# Fitting a small helical binder to a manganese superoxide dismutase

How do you cover a protein surface that mixes oily side chains with charges and exposed backbone? Burying hydrocarbon is generally favorable, but any polar group buried along with it needs a partner to replace the water it loses. That is the problem posed by this site on a putative manganese superoxide dismutase from Ecdysozoa.

The target sequence is: MSDGEHDPLRRLGYVNHVLYWSVMSPNPGKEVRAPDGALAEEIDEKFGSFKNFMFVFSEQAASLLGCGYVWLCRNTSSPRDHTELTIVTTSNEESPISRRLHPMLVLDLWEHSYFLKHHHSQREHVVDWWHLVDWHLVDQLDRWWRHSGVHDEL

The starting binder, a 68-residue miniprotein, is: MVKLKDFSKKTQKEIYEKMKEFVKEELKELLKIGGYDPSDEEIEEFLDILFRPENREILLERFLEYID

Co-folded model of the target and the binder:
Amino acid sequence: MSDGEHDPLRRLGYVNHVLYWSVMSPNPGKEVRAPDGALAEEIDEKFGSFKNFMFVFSEQAASLLGCGYVWLCRNTSSPRDHTELTIVTTSNEESPISRRLHPMLVLDLWEHSYFLKHHHSQREHVVDWWHLVDWHLVDQLDRWWRHSGVHDEL
Amino acid sequence: MVKLKDFSKKTQKEIYEKMKEFVKEELKELLKIGGYDPSDEEIEEFLDILFRPENREILLERFLEYID
């Protein structure tokens, strides 16, 4: 059995990069961006406030050893199969999807990603990235995960 | 380093479709391992969310950097 050695798609991990870009949009004016609606309420409930959510998320990024990603996911492993929000990290090109987690936001922390964008430090990269997150696009991804089984309702 | 504009429009389209196919297959495998089996239609909806037309150029540029 040669699972990892003969599956180059797992080794490529490009889905992580595509997810990273899929929830960002241009923000030349660096306007403050924040979630609204139900997602904002759930973030407030889980993390106390959007500001505290950003702090906790950014601290996970600062604590990551090596290359990887920080994610906002829904955890579907709960017995109630609910809306539980969680922040997770993955190493290298690993994905939360194979761990029954449904990502809606991802921050790319591979060193080449932020040096190529002329960011001099990881902290600067994270600060700039918060301005690029488009919460309507985050909500769109979240809604896909939450409604992907709708066709199976009876 | 290979740049996106070094390719013809036809070649750019071919690279873009290959990129989408790689992502589609990786996504299907990850979902299966994760115990989630969406329909082909749901997968295509997901791909439409991921591959927004506004991001075509950026995704192509990053893909070329990624495989380089």

Every structure and binding effect here is a model's prediction, presumably a reasonable guess but never a measurement. Each design is made from, and compared with, the best one so far, called the working design.

## The binder's three helices

The binder's Phe63, in its third helix, rests against the target's Tyr14 and hydrogen-bonds to it through its own backbone. Is it true that mutating phenylalanine 63 to tyrosine strengthens binding? No, predicted binding is essentially unchanged. The new ring still meets Tyr14, although the backbone bond goes. The added hydroxyl finds no target partner, so it probably has little to offer.

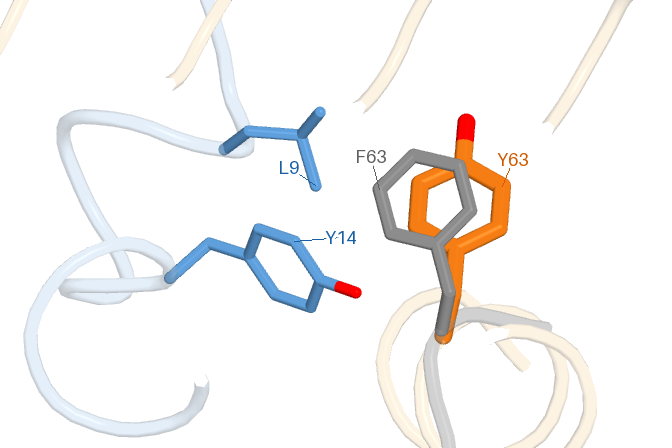
Phenylalanine 63 to tyrosine near the target's Leu9 and Tyr14, with the old side chain gray, the new one orange and target residues blue. Each close-up shows one of several predicted models, with close polar atoms joined by dashes; only those that persist from model to model count as bonds in the text.

The binder's Glu26 hydrogen-bonds to the backbone of the target's Tyr14 and Val15. Its Ile49 lies against the target's Gln140, Leu141 and Trp144, and its Asn55 grazes Trp21 and Ser22. What comes of mutating glutamate 26 to isoleucine, isoleucine 49 to asparagine and asparagine 55 to phenylalanine together? A large reduction in predicted binding. Phe55 gains contact with the target's Trp21, Met24 and Ser25, but Ile26 cannot make the glutamate's hydrogen bonds, and Asn49 loses steady contact. Either loss could be responsible.

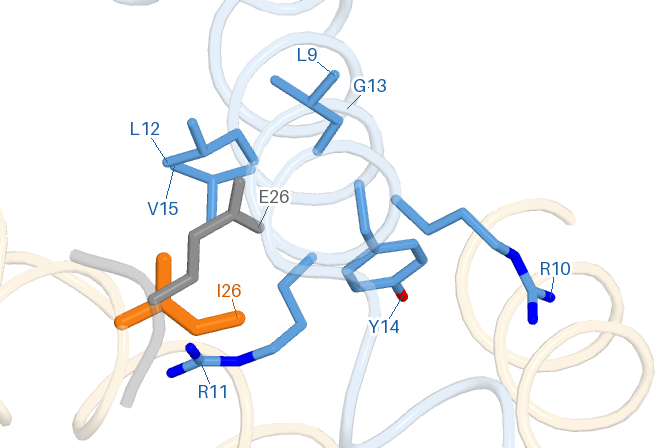
Glutamate 26 to isoleucine beside the target's Arg11, Gly13, Tyr14 and Val15.

In the second helix, the binder's Glu45 only brushes the target's Trp144. Is glutamate 45 to leucine affinity-enhancing, affinity-reducing or neutral? The model calls it neutral. Leucine hardly reaches the tryptophan either, and a greasier side chain presumably gains little where it cannot be buried.

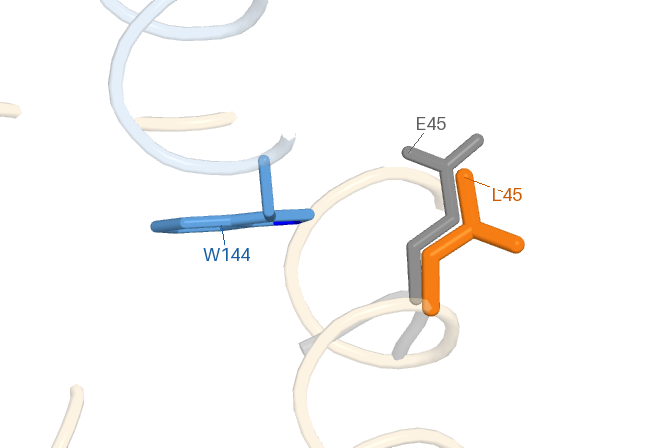
Glutamate 45 to leucine near the target's Trp144.

The binder's Leu31, in the first helix, nestles against the target's Ile97 and Trp145. Does leucine 31 to lysine strengthen binding? No, predicted binding gets much weaker. Lys31 makes no lasting target contact, and the binder's Ile49 also loses touch with the target's Leu141. In this setting, the likely cost is giving up a hydrophobic contact and getting nothing in return.

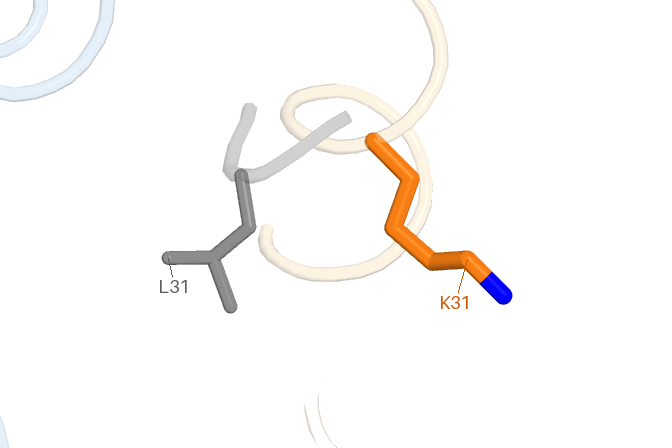
Leucine 31 to lysine, with the old binder laid onto the new pose and no target residue close enough to draw.

The binder's Glu29 has no steady partner, and its Gly34 skims the target's Ile97, Ser98 and Arg100. Its Tyr66 touches the target's Leu12, Tyr14 and His17 and hydrogen-bonds to the backbone of Leu12 and Gly13. What is the outcome of glutamate 29 to aspartate, glycine 34 to tryptophan and tyrosine 66 to lysine? Predicted binding falls. Asp29 stays unengaged, and Lys66 loses the hydrogen bonds. Trp34 settles on the target's Ile97 and Ser98, while the binder's Leu30 and Leu31 leave Ile97. The bulky ring may displace useful contacts, though no single mutation can be blamed.

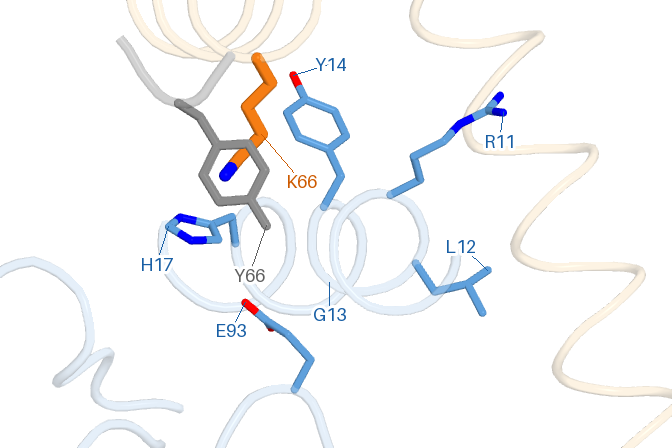
Tyrosine 66 to lysine near the target's Leu12, Gly13, Tyr14 and His17.

## The first loop and the flanking helices

The binder's Tyr36, in the loop after the first helix, makes only glancing contact with the target's Gly149. Would you class tyrosine 36 to phenylalanine as enhancing, reducing or neutral? It is predicted to enhance affinity, and this becomes the working design. Phe36 fits against the target's His102, Trp144, Trp145, Ser148 and Gly149. Without a hydroxyl that needs water or a partner, the ring can probably bury itself more easily among these aromatic side chains.

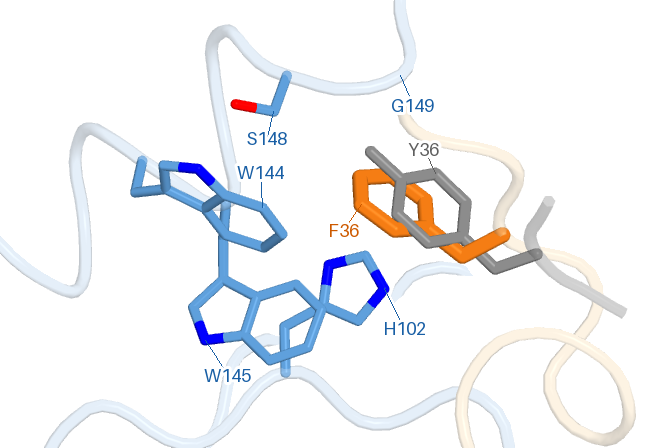
Tyrosine 36 to phenylalanine with the target's His102, Trp144, Trp145, Ser148 and Gly149.

The binder's Met19 and Val23 both touch the target's Tyr14, with Val23 also reaching Val15, while its Ile58 leans on the target's Trp21. Is binding strengthened by methionine 19 to glutamine, valine 23 to alanine and isoleucine 58 to asparagine? No, the prediction is weaker binding. Gln19 and Ala23 keep Tyr14, but Ala23 loses Val15 and Asn58 scarcely meets Trp21. Hydrophobic contact is thinned here with no new polar bond, which may explain the decline.

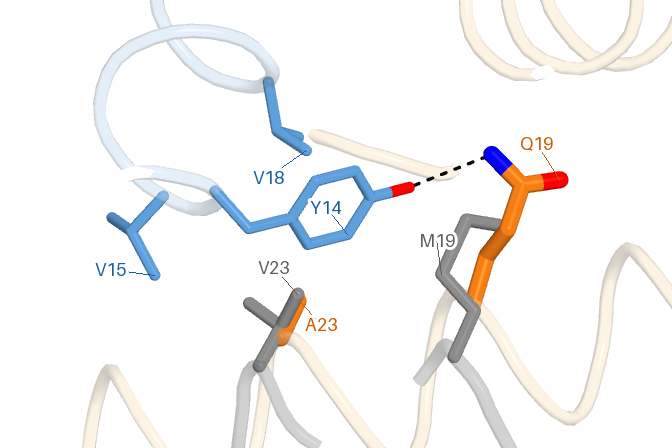
Valine 23 to alanine and methionine 19 to glutamine near the target's Tyr14, Val15 and Val18.

The binder's Gly34 ends the first helix, just within reach of the target's Ile97, Ser98 and Arg100. What does glycine 34 to alanine do? It reduces predicted binding. The backbone of Ala34 hydrogen-bonds to Arg100, but the binder's Phe36 loses the target's His102 and Ser148. Glycine allows backbone shapes that other residues resist, and that freedom may help seat the ring. The earlier tryptophan result fits this reading.

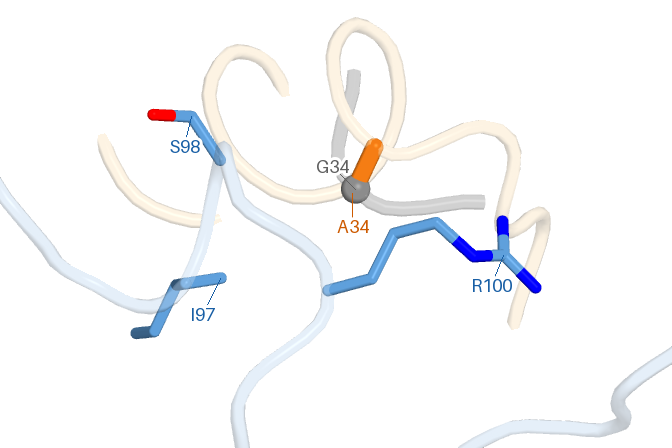
Glycine 34 to alanine beside the target's Ile97, Ser98 and Arg100.

With Phe36 in place, the binder's Phe63 still contacts the target's Tyr14 through both ring and backbone. Is phenylalanine 63 to tyrosine now enhancing, reducing or neutral? The computed effect is neutral. Tyr63 keeps the ring contact and drops the backbone bond, and its hydroxyl again finds no use on the target.

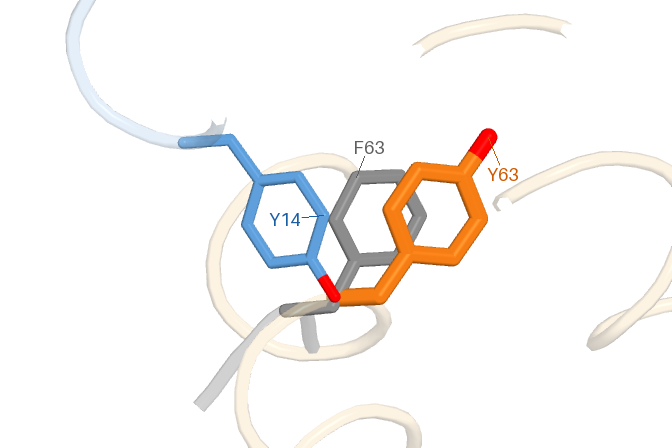
Phenylalanine 63 to tyrosine next to the target's Tyr14.

The binder's Gly35 has no steady contact, its Val23 touches the target's Tyr14 and Val15, and its Ile58 touches Trp21. Do valine 23 to alanine, glycine 35 to glutamate and isoleucine 58 to asparagine together strengthen binding? Yes, predicted binding improves, and all three mutations enter the working design. The pose shifts. Ala23 keeps Tyr14, Glu35 forms a salt bridge with the target's Arg100, and Asn58 hydrogen-bonds to the backbone of the target's Met24 and touches Pro26.

Ala23 and Asn58 also appear in the weaker design with Gln19. The salt bridge is therefore an attractive explanation, but keeping Met19 could matter too.

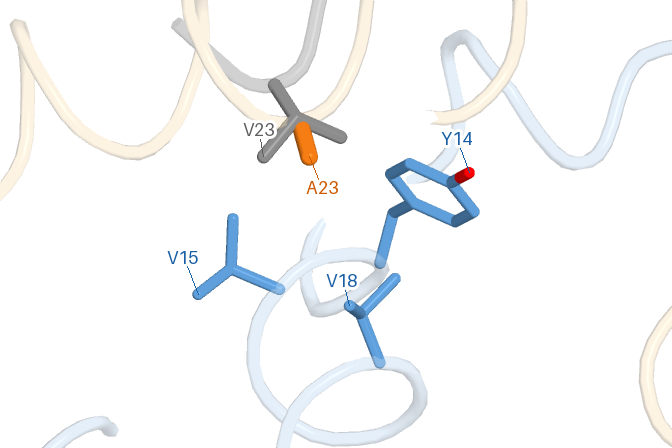
Valine 23 to alanine near the target's Tyr14, Val15 and Val18.

## Around the rim of the interface

Near the end of the chain, the binder's Ile67 has no regular contact with the target. What is the binding outcome of isoleucine 67 to threonine? No meaningful shift is predicted. Threonine stays clear of the target too, so its polarity probably matters little.

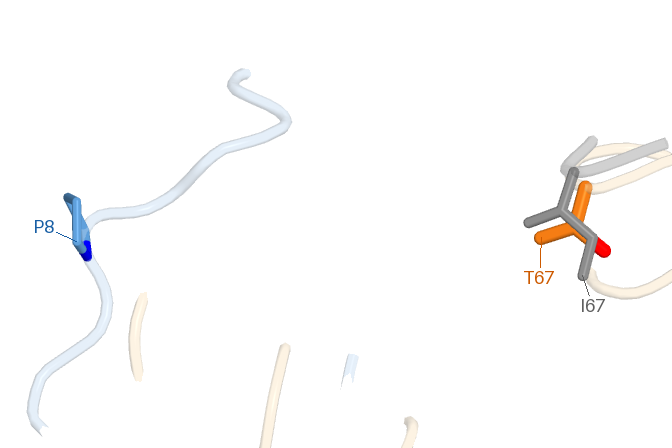
Isoleucine 67 to threonine near the target's Pro8.

The binder's Phe22 now lies against the target's Tyr14. Does phenylalanine 22 to methionine count as enhancing, reducing or neutral? Neutral, in the model. Met22 keeps Tyr14 and also reaches the target's Leu9, suggesting that a flexible hydrophobic chain serves as well as a ring.

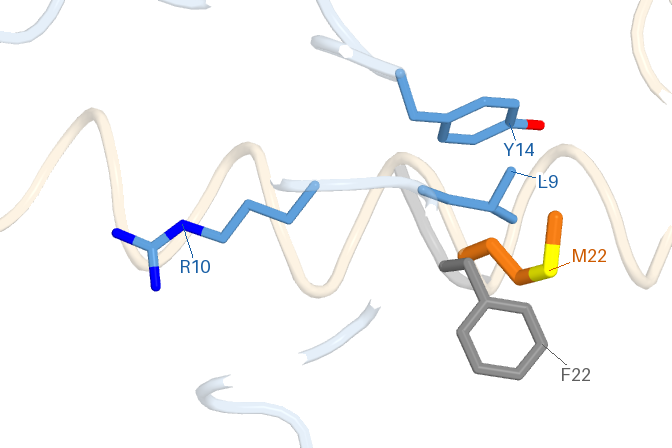
Phenylalanine 22 to methionine with the target's Leu9, Arg10 and Tyr14.

The binder's Leu31 touches the target's Ile97 and Trp145. Its Glu42 meets the target's Ser148 and makes a backbone hydrogen bond to Trp144, while its Ile49 spans Leu137, Gln140, Leu141 and Trp144. Will leucine 31 to arginine, glutamate 42 to isoleucine and isoleucine 49 to valine strengthen binding? No, predicted binding stays about the same, in a shifted pose. Arg31 loses contact as lysine did, and Val49 keeps only Leu141 and Trp144. Ile42, however, meets the target's Trp144, Val150, Glu153 and Leu154. That gain may offset the losses, so the tie does not show that Leu31 is dispensable.

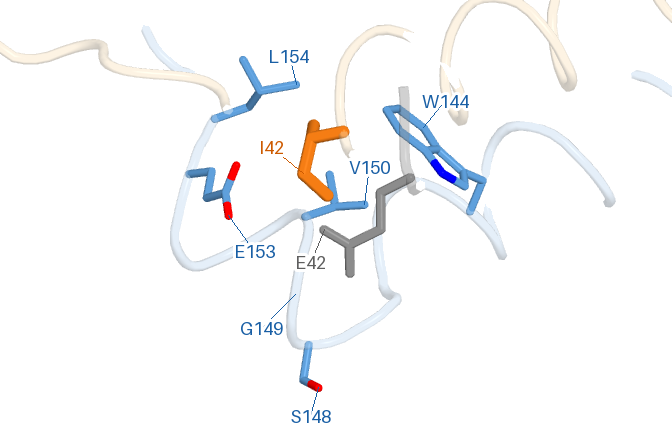
Glutamate 42 to isoleucine near the target's Trp144, Val150, Glu153 and Leu154.

The binder's Glu42 sits by the target's Trp144 and Ser148, its Asn58 bonds to the target's Met24 backbone, and its Glu65 forms a salt bridge with the target's Lys117. What follows from glutamate 42 to glutamine, asparagine 58 to glutamine and glutamate 65 to proline? A large drop in predicted binding. Gln42 adds a hydrogen bond to Ser148, but Gln58 trades its bond for contact with the target's Trp21, and Pro65 loses the salt bridge. Proline may also distort the third helix, though the causes cannot be separated.

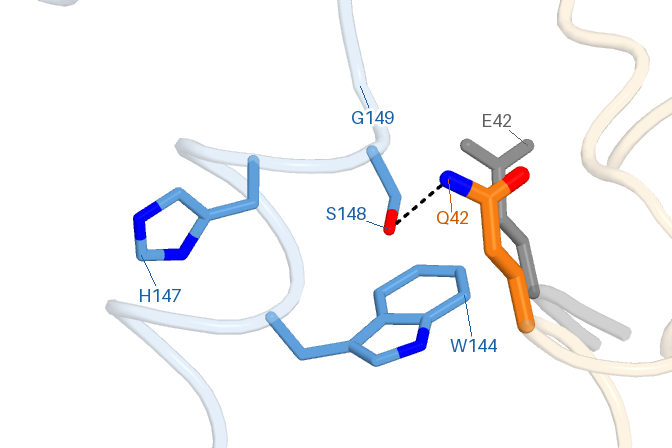
Glutamate 42 to glutamine beside the target's Trp144, His147, Ser148 and Gly149.

The binder's Ala23 touches the target's Tyr14, and its Glu65 pairs with Lys117. Its Phe36 is surrounded by the target's Ile97, Arg100, His102, Trp145 and Val150. Is the combination of alanine 23 to isoleucine, phenylalanine 36 to tryptophan and glutamate 65 to glutamine enhancing, reducing or neutral? It reduces predicted affinity. Ile23 adds the target's Val15 and Val18, and Trp36 hydrogen-bonds to Ser148 but leaves Ile97 and Arg100. Gln65 loses the salt bridge. That loss is shared with the proline design and is a plausible cause, though the larger side chains may also fit less well.

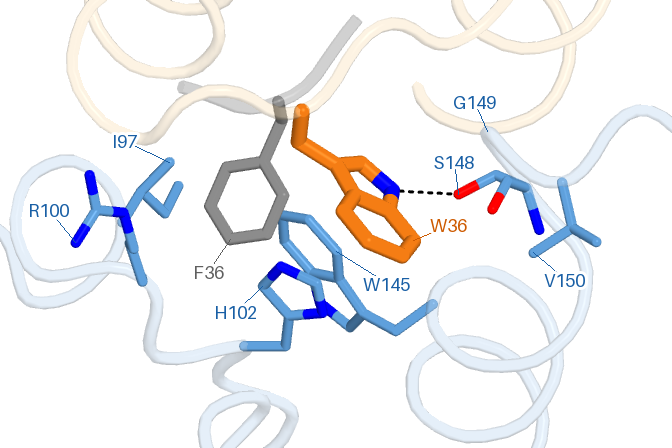
Phenylalanine 36 to tryptophan among the target's Ile97, Arg100, His102, Trp145, Ser148 and Val150.

In the working design's pose, the binder's Phe63 touches both Tyr14 and Trp21 of the target. Does phenylalanine 63 to tyrosine strengthen binding here? No, the prediction is essentially unchanged. Tyr63 keeps both contacts, so the ring appears to do the work with or without a hydroxyl.

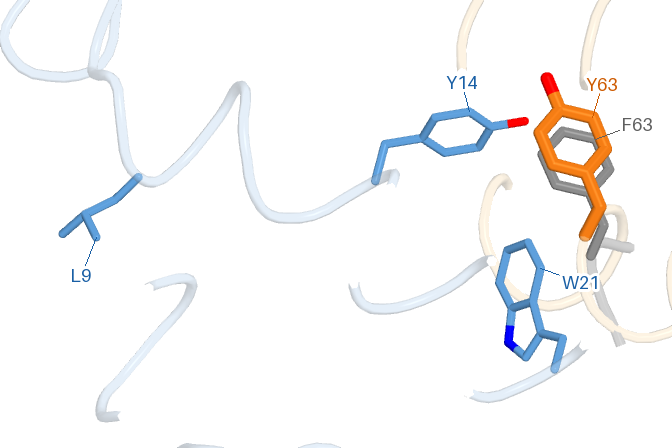
Phenylalanine 63 to tyrosine with the target's Leu9, Tyr14 and Trp21.

## The whole interface

The best design carries valine 23 to alanine, glycine 35 to glutamate, tyrosine 36 to phenylalanine and isoleucine 58 to asparagine. It is predicted to bind far better than the start, and the model is confident in its interface.

Its sequence is: MVKLKDFSKKTQKEIYEKMKEFAKEELKELLKIGEFDPSDEEIEEFLDILFRPENRENLLERFLEYID

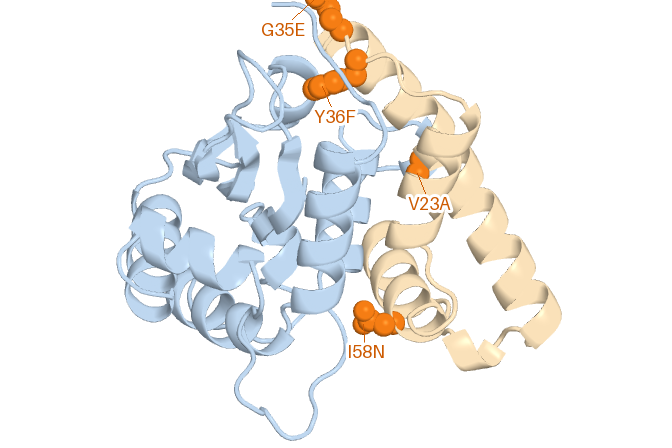
The final complex, with the target pale blue, the binder pale orange and side chains that differ from the start as orange spheres.

What does this target want? The predictions favor hydrophobic cover over the target's Ile97, Leu141, Trp144 and Trp145, supplied by the binder's Leu30, Leu31, Phe36, Phe46 and Ile49. Single mutations give the clearest support for Leu31, Phe36 and the nearby Gly34. Against the target's Tyr14, binder position 22 accepts phenylalanine or methionine, and position 63 accepts phenylalanine or tyrosine.

Around these patches, the predictions favor polar side chains with definite partners, although this evidence comes from combined mutations. The binder's Glu26 and Asn58 bond to target backbone, while its Glu35 and Glu65 pair with the target's Arg100 and Lys117.

The predictions argue against a positive charge at binder position 31 without compensation elsewhere, a side chain at 34, a ring hydroxyl at 36, and designs that give up those polar pairings. Changes at positions that hardly reach the target, such as 45 and 67, are expected to do little.